# A minibinder against Hippea pyruvate/ketoisovalerate oxidoreductase

The target is pyruvate/ketoisovalerate oxidoreductase from Hippea, possibly a single domain of it.

Target sequence: MKIVILGVGGMGAISLSKTIASMAISKGLSVKSSEIHGMAKKGGLVEIQMKVGEGLNGVVLQGEADFVIVLDERYREYGFAFLKKEGRLLMAEANVREQIAKEFGDVKFVSSYILGLFVKLGDVFIKDDALEVLRNFKDADKNLMAFGRGLK

Starting binder: SDAEDEAVVDRVAREVAASGRVRFRGRGFTLEVEFEDDEIANARIRDEAAEFPKVIYERAPRSNLRDALRALLRAVR

Co-folded model of the target and the binder:
């Protein structure tokens, strides 16, 4: 399974990738990943490419991703370029990010919200896979609640 | 309900086949479909009724469009 995560600094994109990796490893699946940070701006693009249960490296080429996760809609079109035929793109728009920040006190919890949606739509991971990882987080209660919002 | 979802799937699939694009406003969601090319459809759902609105895209072969629409409708239930 090939995954691309696109976000802006502070939205929990790296934490999301580590959570997915921990879930995969707990199921005996291999993980390879690459992180690319935009050098041109503070709070710039954070791009993570992941292969779960396949591949020798963490490089995901254009048109290869099974899932694209977009935490900021500014990168929707860039995200679509990675999406394979029969692929899915999941997006958190400004209204969701604003509601997350209002309810949980920090926009970073949008990553646990989108993890909920990712688990709901995927066939590889189940709710308990995510709970096993999130319950050990700092702010576990907020991460679990945000995850629950996306899983619904 | 499953019956309501099937009615939406049938209507949307027929409308996009006729016009190449459709925007369907359901109860608490918007479903949009367009053909990318002769072989590929892009479908999007926005769940507008939820406290935390969901936005999901399915890119699929035209032959699989009805299954993609079912998946999108299920995702917002």
């Amino acid at each position: 399974m090939k995954i691309v995560i696109l976000g802006v600094g502070g939205m929990g994109a790296i934490s999301l990738s580590k959570t997915i990796a921990s879930m995969a490893i707990s199921k005996g699946l291999s993980v390879k990943s690459s992180e690319i940070h935009g050098m041109a701006k503070k709070g710039g693009l954070v791009e993570i490419q992941m292969k779960v249960g396949e591949g020798l490296n963490g490089v995901v080429l254009q048109g290869e991703a099974d899932f694209v996760i977009v935490l900021d809609e500014r990168y929707r079109e860039y995200g679509f370029a990675f999406l394979k035929k029969e692929g899915r793109l999941l997006m958190a728009e400004a209204n969701v990010r604003e509601q997350i920040a209002k309810e949980f006190g920090d926009v970073k919890f949008v990553s646990s919200y989108i993890l909920g949606l990712f688990v709901k739509l995927g066939d590889v991971f189940i709710k308990d896979d995510a709970l096993e990882v999130l319950r050990n987080f700092k702010d576990a209660d907020k991460n679990l609640m945000a995850f629950g919002r996306g899983l619904k | 309900s499953d019956a309501e979802d099937e009615a939406v799937v049938d209507r949307v699939a027929r409308e996009v086949a006729a016009s190449g694009r459709v925007r369907f406003r359901g109860r608490g969601f918007t479903l949009e479909v367009e053909f990318e090319d002769d072989e590929i459809a892009n479908a999007r759902i926005r769940d507008e009724a939820a406290e935390f609105p969901k936005v999901i895209y399915e890119r699929a072969p035209r032959s699989n469009l009805r299954d993609a629409l079912r998946a999108l409708l299920r995702a917002v239930r």

All structures and binding outcomes described here are computed predictions, not measurements.

## The second helix and the approach to the fourth strand

Introduced into the starting design, A75M produces a predicted gain in binding. Ala75, in the binder's second helix, offers only a backbone hydrogen bond to the target's Lys120. Methionine keeps that bond and packs against the target's Leu117, Lys120 and Leu121. Covering this largely nonpolar patch probably outweighs small losses at binder Ile56 and Arg59. The mutant becomes the baseline, the best design so far.

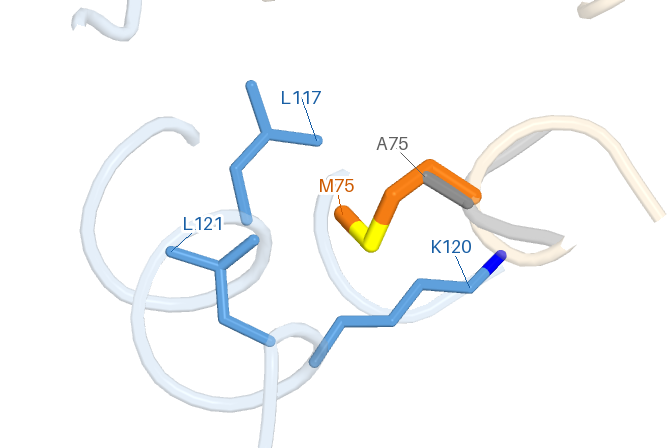
A75M beside the target's Leu117, Lys120 and Leu121, with the old side chain gray, the new one orange and target residues blue. Throughout, dashed lines are the polar contacts of just the one model drawn; a bond that most other predictions lack is treated as absent in the text.

According to the prediction, E51S makes the binder much worse at holding the target. Glu51, in the loop before the binder's fourth strand, makes a backbone hydrogen bond to the target's Gln99 but lies near the like-charged Glu103. Serine removes that repulsion yet hardly reaches Gln99. The lost contact may matter, though it scarcely explains so large a drop.

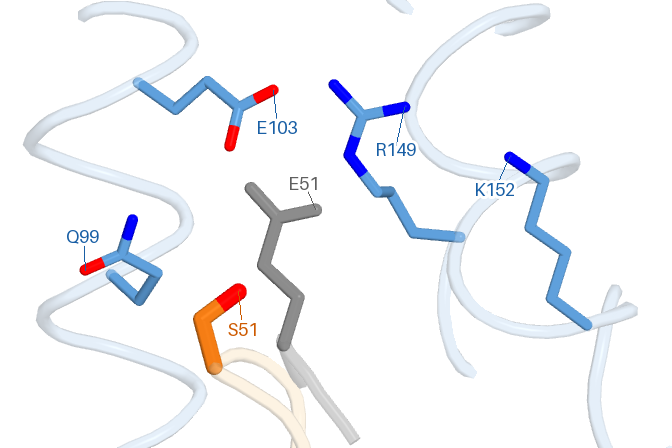
E51S with the target's Gln99, Glu103, Arg149 and Lys152.

R46M makes predicted binding far weaker. Arg46, on the binder's third strand, forms a salt bridge with the target's Glu93, which uncharged methionine cannot replace. The mutant has no reliable bound arrangement, suggesting that this charge pair helps position the binder.

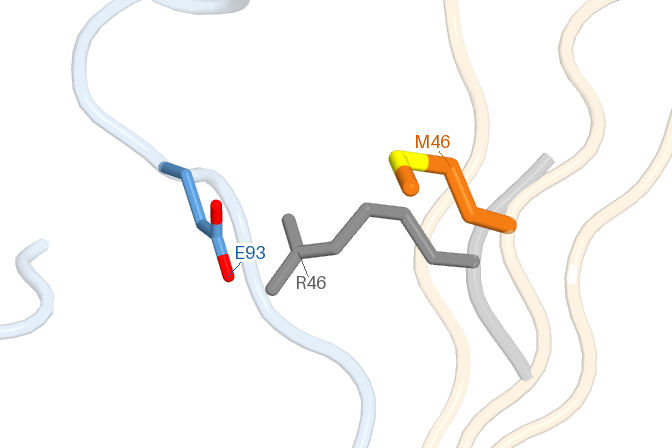
R46M beside the target's Glu93.

## The fourth strand and its neighbors

Set against the baseline, V55F is computed to be about equivalent. Valine and phenylalanine at this fourth-strand position both hydrogen-bond through the backbone to the target's Met91 and pack on Met91 and Glu93. The ring fits but finds no new partner, and contacts elsewhere are both gained and lost. The baseline keeps valine.

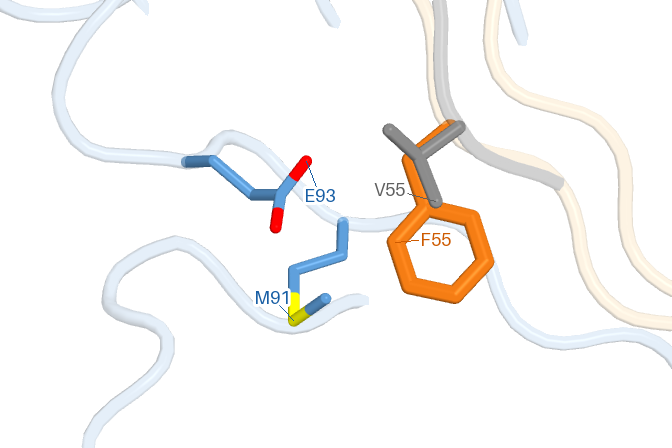
V55F with the target's Met91 and Glu93.

Together, E39Q, E51V and E58A are a predicted improvement. Binder Val51 packs on the target's Gln99 without placing a negative charge near Glu103. Ala58, on the fourth strand, gives up a salt bridge to the target's Arg88 but still packs against it, while the loop residue Gln39 makes no lasting contact. Relief of repulsion with packing preserved is a plausible explanation, although no mutation can be credited alone. All three enter the baseline.

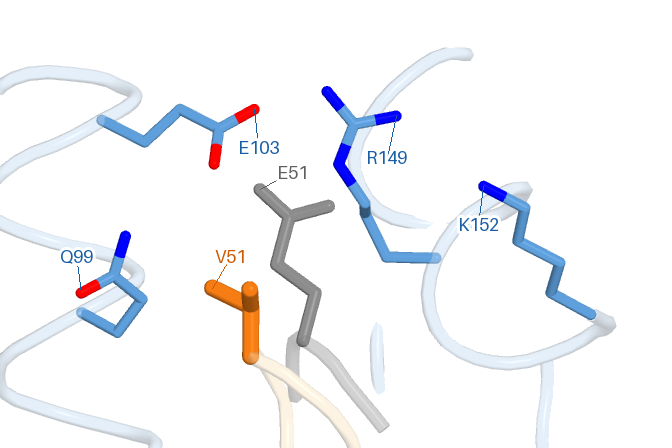
E51V with the target's Gln99, Glu103, Arg149 and Lys152.

It would seem that V55Y, Y57V and P61L leave predicted affinity far lower. All lie on the binder's fourth strand, where Val55 pairs with the target's Met91 and Pro61 rests on Glu86. Between them, Tyr57 hydrogen-bonds to the target's Arg76 and packs on Arg76, Phe80, Leu89 and Met91. Losing that ring is a natural suspect, but no dependable complex emerges to separate the effects.

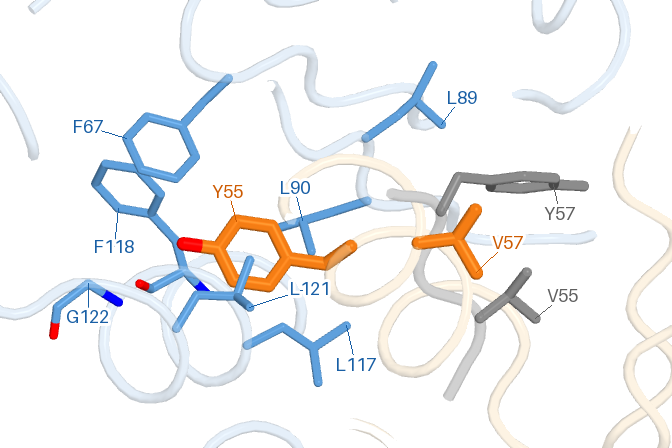
Y57V and V55Y laid onto the earlier design's pose, with target residues including Leu89, Leu90, Leu117 and Leu121.

Introduced into the baseline, Q39E produces no net change in predicted binding. The restored glutamate forms a salt bridge with the target's Lys85, where glutamine has no steady partner. Such a pair may barely repay the cost of displacing water. This also suggests that the earlier triple mutant owes its gain to position 51, 58 or both. Gln39 stays.

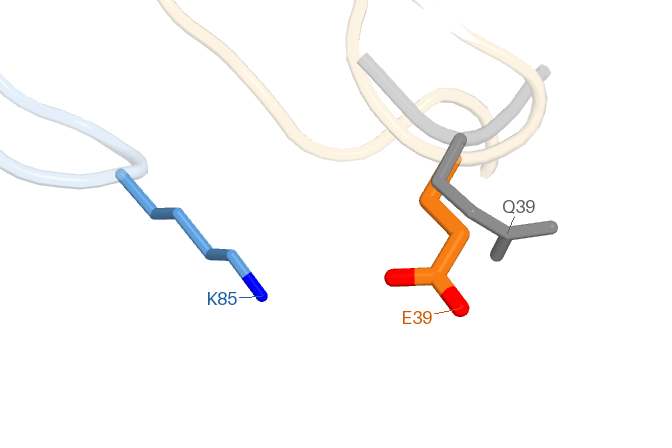
Q39E beside the target's Lys85.

## The nonpolar patches and the strand between them

According to the prediction, M75R leaves the binder much less able to hold the target. Binder Met75 lies against the target's Leu117, Lys120 and Leu121, and with arginine there is no convincing docked structure. Arginine is long enough, but its charge probably suits neither the leucines nor the positive lysine.

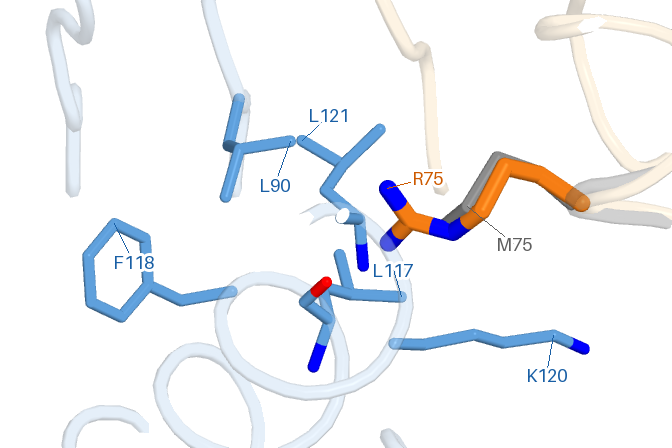
M75R laid onto the earlier design's pose, with the target's Leu90, Leu117, Phe118, Lys120 and Leu121.

Combining Q39E, V55Y and P61L makes modelled binding weaker. Binder Glu39 bridges to the target's Lys85, Tyr55 retains valine's contacts with Met91 and Glu93, and Leu61 adds a backbone hydrogen bond to Glu86. These contacts do not account for the decline. The complex does remain defined with Tyr55 and Leu61 present, which points to Y57V in the earlier strand mutant.

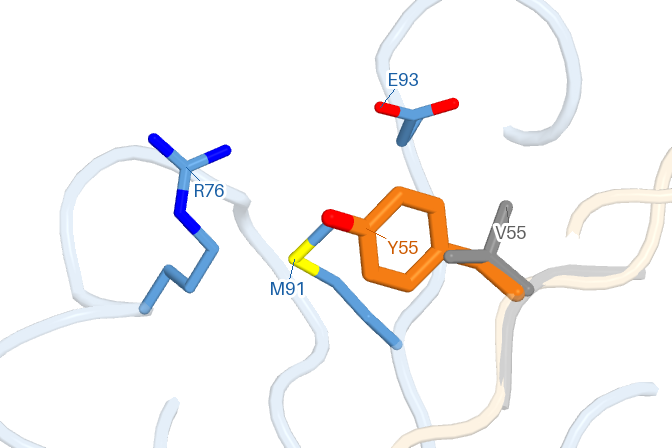
V55Y with the target's Arg76, Met91 and Glu93.

On its own, Y57V is computed to fall far below the baseline. Binder Val57 keeps the backbone hydrogen bond and packing with the target's Leu89, but loses tyrosine's contacts with Arg76, Phe80 and Met91. Binder Arg44 also ends up near the like-charged Arg76. Strand pairing appears insufficient without a large side chain covering this mostly nonpolar surface.

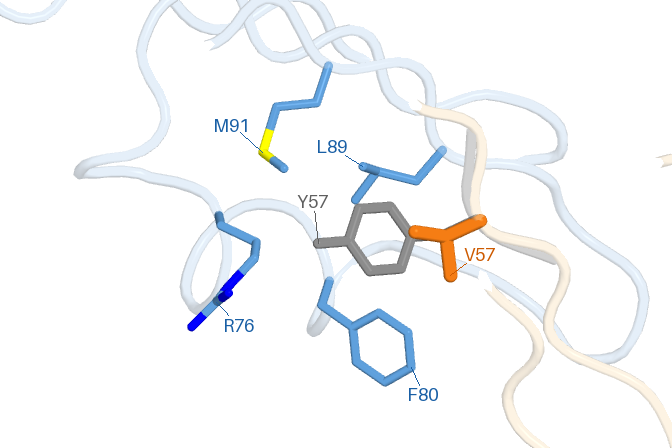
Y57V with the target's Arg76, Phe80, Leu89 and Met91.

## The two ends of the paired strand

The combination of F52G, R59I and A68V is a severe predicted impairment, with no trustworthy bound structure. In the baseline, the binder's loop residue Phe52 packs among the target's Gln99, Ile100, Glu103, Tyr113 and Arg149. Arg59, on the fourth strand, hydrogen-bonds to the backbone of the target's Leu83, Glu86 and Gly87, while Ala68 in the second helix has no regular contact. Glycine removes the ring and isoleucine has no side-chain hydrogen bond donor, so either could be responsible.

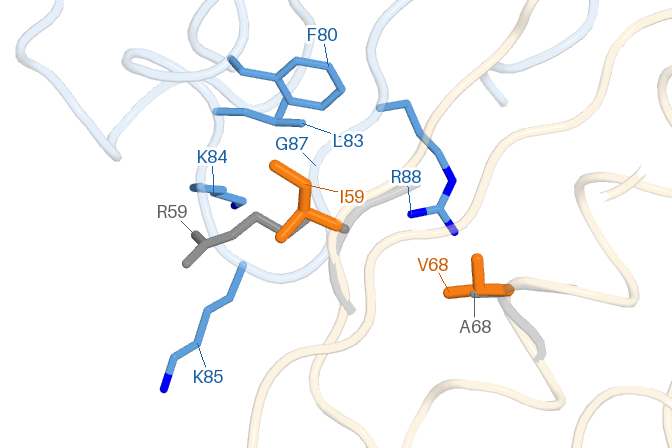
R59I and A68V laid onto the earlier design's pose, with target residues including Phe80, Leu83, Lys85 and Arg88.

V55K, R59K and N64H together would seem to leave affinity much lower, and the prediction settles on no clear complex. Binder Lys55 would bring a charge beside the target's Met91. Lys59 keeps arginine's charge but not its hydrogen-bonding geometry toward the target's Leu83, and His64 replaces a loop asparagine bonded to Glu86. Their separate effects remain unknown.

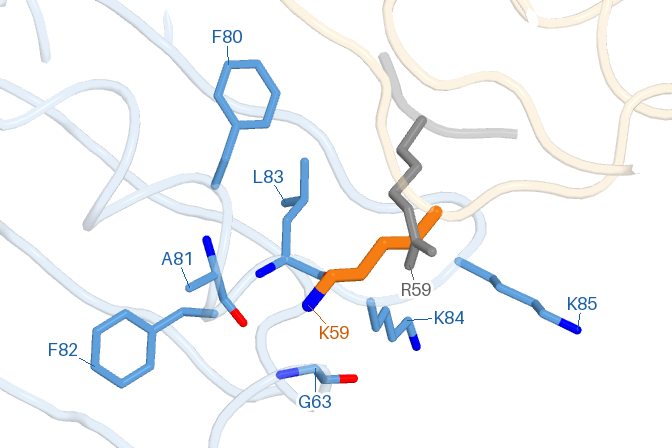
R59K laid onto the earlier design's pose, with target residues including Phe80, Leu83, Lys84 and Lys85.

Introduced together, F52M, M75I and R77K produce a large predicted loss. Binder Met52 keeps most of phenylalanine's partners, trading the target's Glu103 for Val96. Ile75 still packs on the target's Leu121 but no longer on Leu117 or Lys120, and residue 77 only grazes Lys120 either way. The replacements at 52 and 75 are both nonpolar, so shape and reach probably count as well.

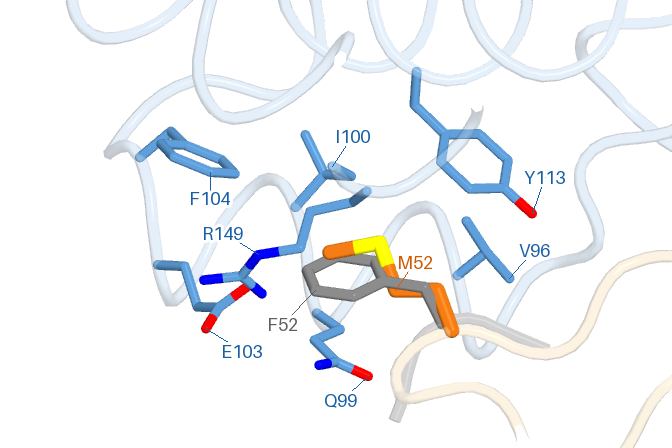
F52M with target residues including Val96, Gln99, Ile100, Glu103, Tyr113 and Arg149.

According to the prediction, V55Y, A58I and P61L make the binder better at holding the target. Binder Tyr55 now reaches the target's Leu89 as well as Met91 and Glu93, although Tyr57 leaves Met91. Ile58 packs on the target's Arg88, and Leu61 lies against Lys85 and Glu86, with a backbone hydrogen bond to the latter.

Because Tyr55 and Leu61 also occur in the weaker mutant carrying Glu39 and Ala58, Ile58 is the likeliest difference. It favors strand geometry and offers more surface to the arginine's aliphatic stem, but is not tested alone. All three mutations enter the baseline.

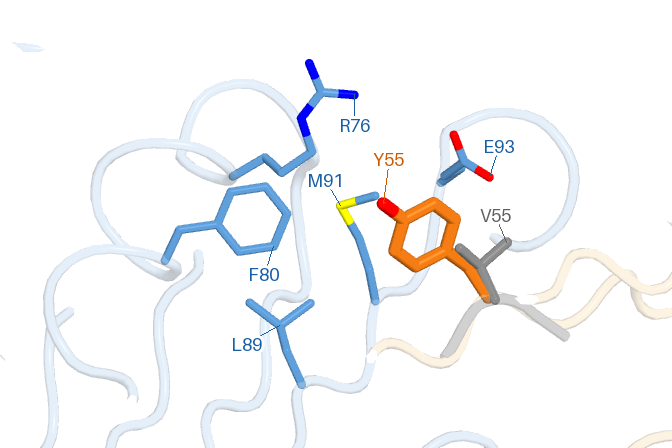
V55Y with the target's Arg76, Phe80, Leu89, Met91 and Glu93.

## The proline loop and the strand it leads into

P53I greatly weakens predicted binding, leaving the binder's placement uncertain. Pro53, just before the fourth strand, packs on the target's Asn95 and Val96 and makes a backbone hydrogen bond to Tyr113. Isoleucine is nonpolar too, but lacks the ring that probably holds this loop in shape.

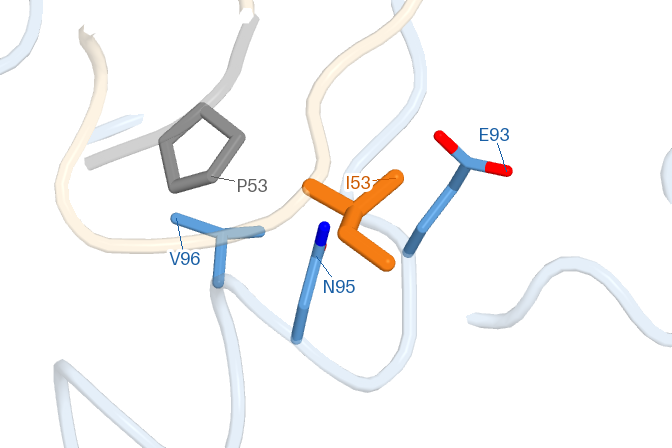
P53I laid onto the earlier design's pose, with the target's Glu93, Asn95 and Val96.

Relative to the baseline, the mutant with Y55S, Y57E and R74K is computed to be far worse. Binder Ser55 gains a hydrogen bond to the target's Glu93 and Glu57 a salt bridge to Arg76, while helix residue 74 still just brushes Lys120. The backbone pairing survives, but the tyrosines' packing on the target's Phe80, Leu83, Leu89 and Met91 disappears. New polar bonds apparently cannot compensate.

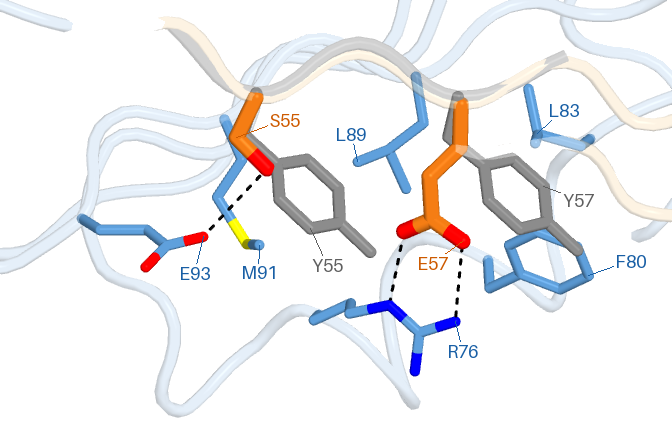
Y55S and Y57E with the target's Arg76, Phe80, Leu83, Leu89, Met91 and Glu93.

V51Q, P53M and R59H amount to a major predicted impairment, with no credible complex. They replace the binder's valine against the target's Gln99, its proline against Asn95 and Val96, and its arginine bonded to Leu83. The loss of proline could suffice, judging by P53I, but the other two may contribute.

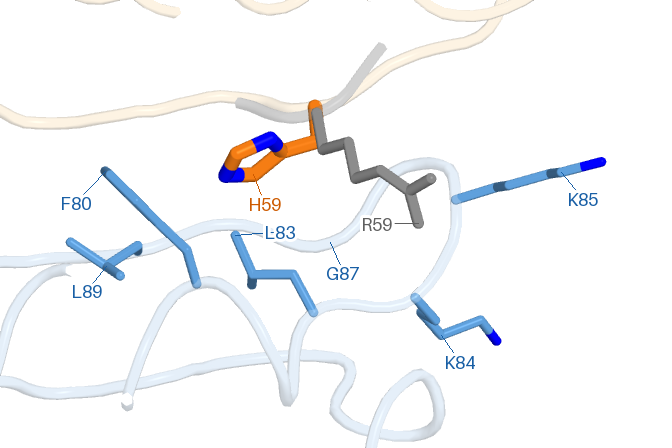
R59H laid onto the earlier design's pose, with target residues including Phe80, Leu83, Gly87 and Leu89.

It would seem that K54S, I58V and A60S, all on the fourth strand, leave predicted affinity far lower. Despite lying near the target's positive Lys120, binder Lys54 packs on Leu117 and hydrogen-bonds to the backbone of Lys152, and serine is probably too short to do both. Val58 would offer the target's Arg88 less surface, while Ala60 has little contact with Glu86 to lose. Without a well-defined complex, the cause stays unresolved.

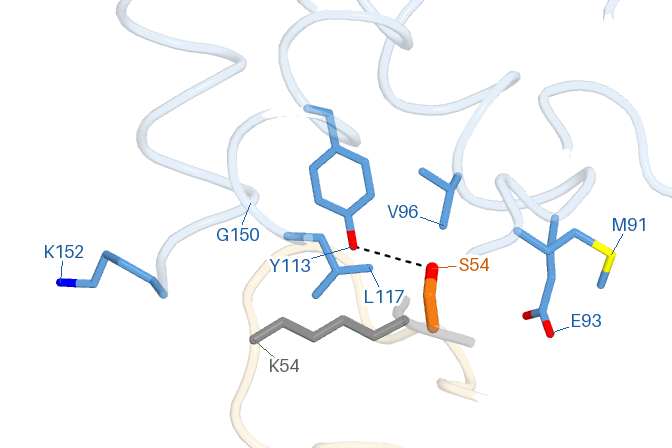
K54S with target residues including Tyr113, Leu117, Gly150 and Lys152.

## The interface as a whole

The best design carries E39Q, E51V, V55Y, E58I, P61L and A75M, and is predicted to bind far better than the starting design.

Final binder: SDAEDEAVVDRVAREVAASGRVRFRGRGFTLEVEFEDDQIANARIRDEAAVFPKYIYIRALRSNLRDALRALLRMVR

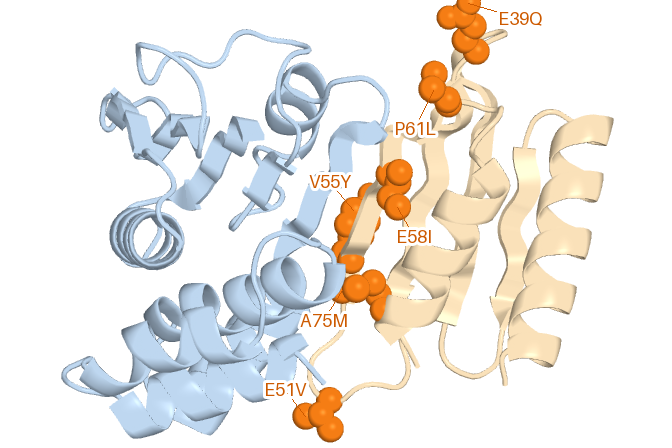
The final complex, with the target pale blue, the binder pale orange and side chains that differ from the start as orange spheres.

The predictions favor a binder whose fourth strand pairs with the target's backbone from Gly87 to Met91 and covers the nonpolar surfaces alongside. Single mutations give the firmest guidance: a large aromatic side chain at binder position 57 against the target's Phe80 and Leu89, a long nonpolar one at 75 against Leu117 and Leu121, proline at 53, and arginine at 46 to meet Glu93.

Combined mutations support, less directly, keeping the binder's Phe52, Lys54 and Arg59, with nonpolar residues at 51 and 58. Position 55 accepts valine or an aromatic ring, and position 39 either glutamine or glutamate.

The predictions disfavor serine at 51, positive charge at 75, and shrinking or replacing the side chains that anchor the strand. New salt bridges bring no evident benefit here, least of all at the expense of nonpolar packing.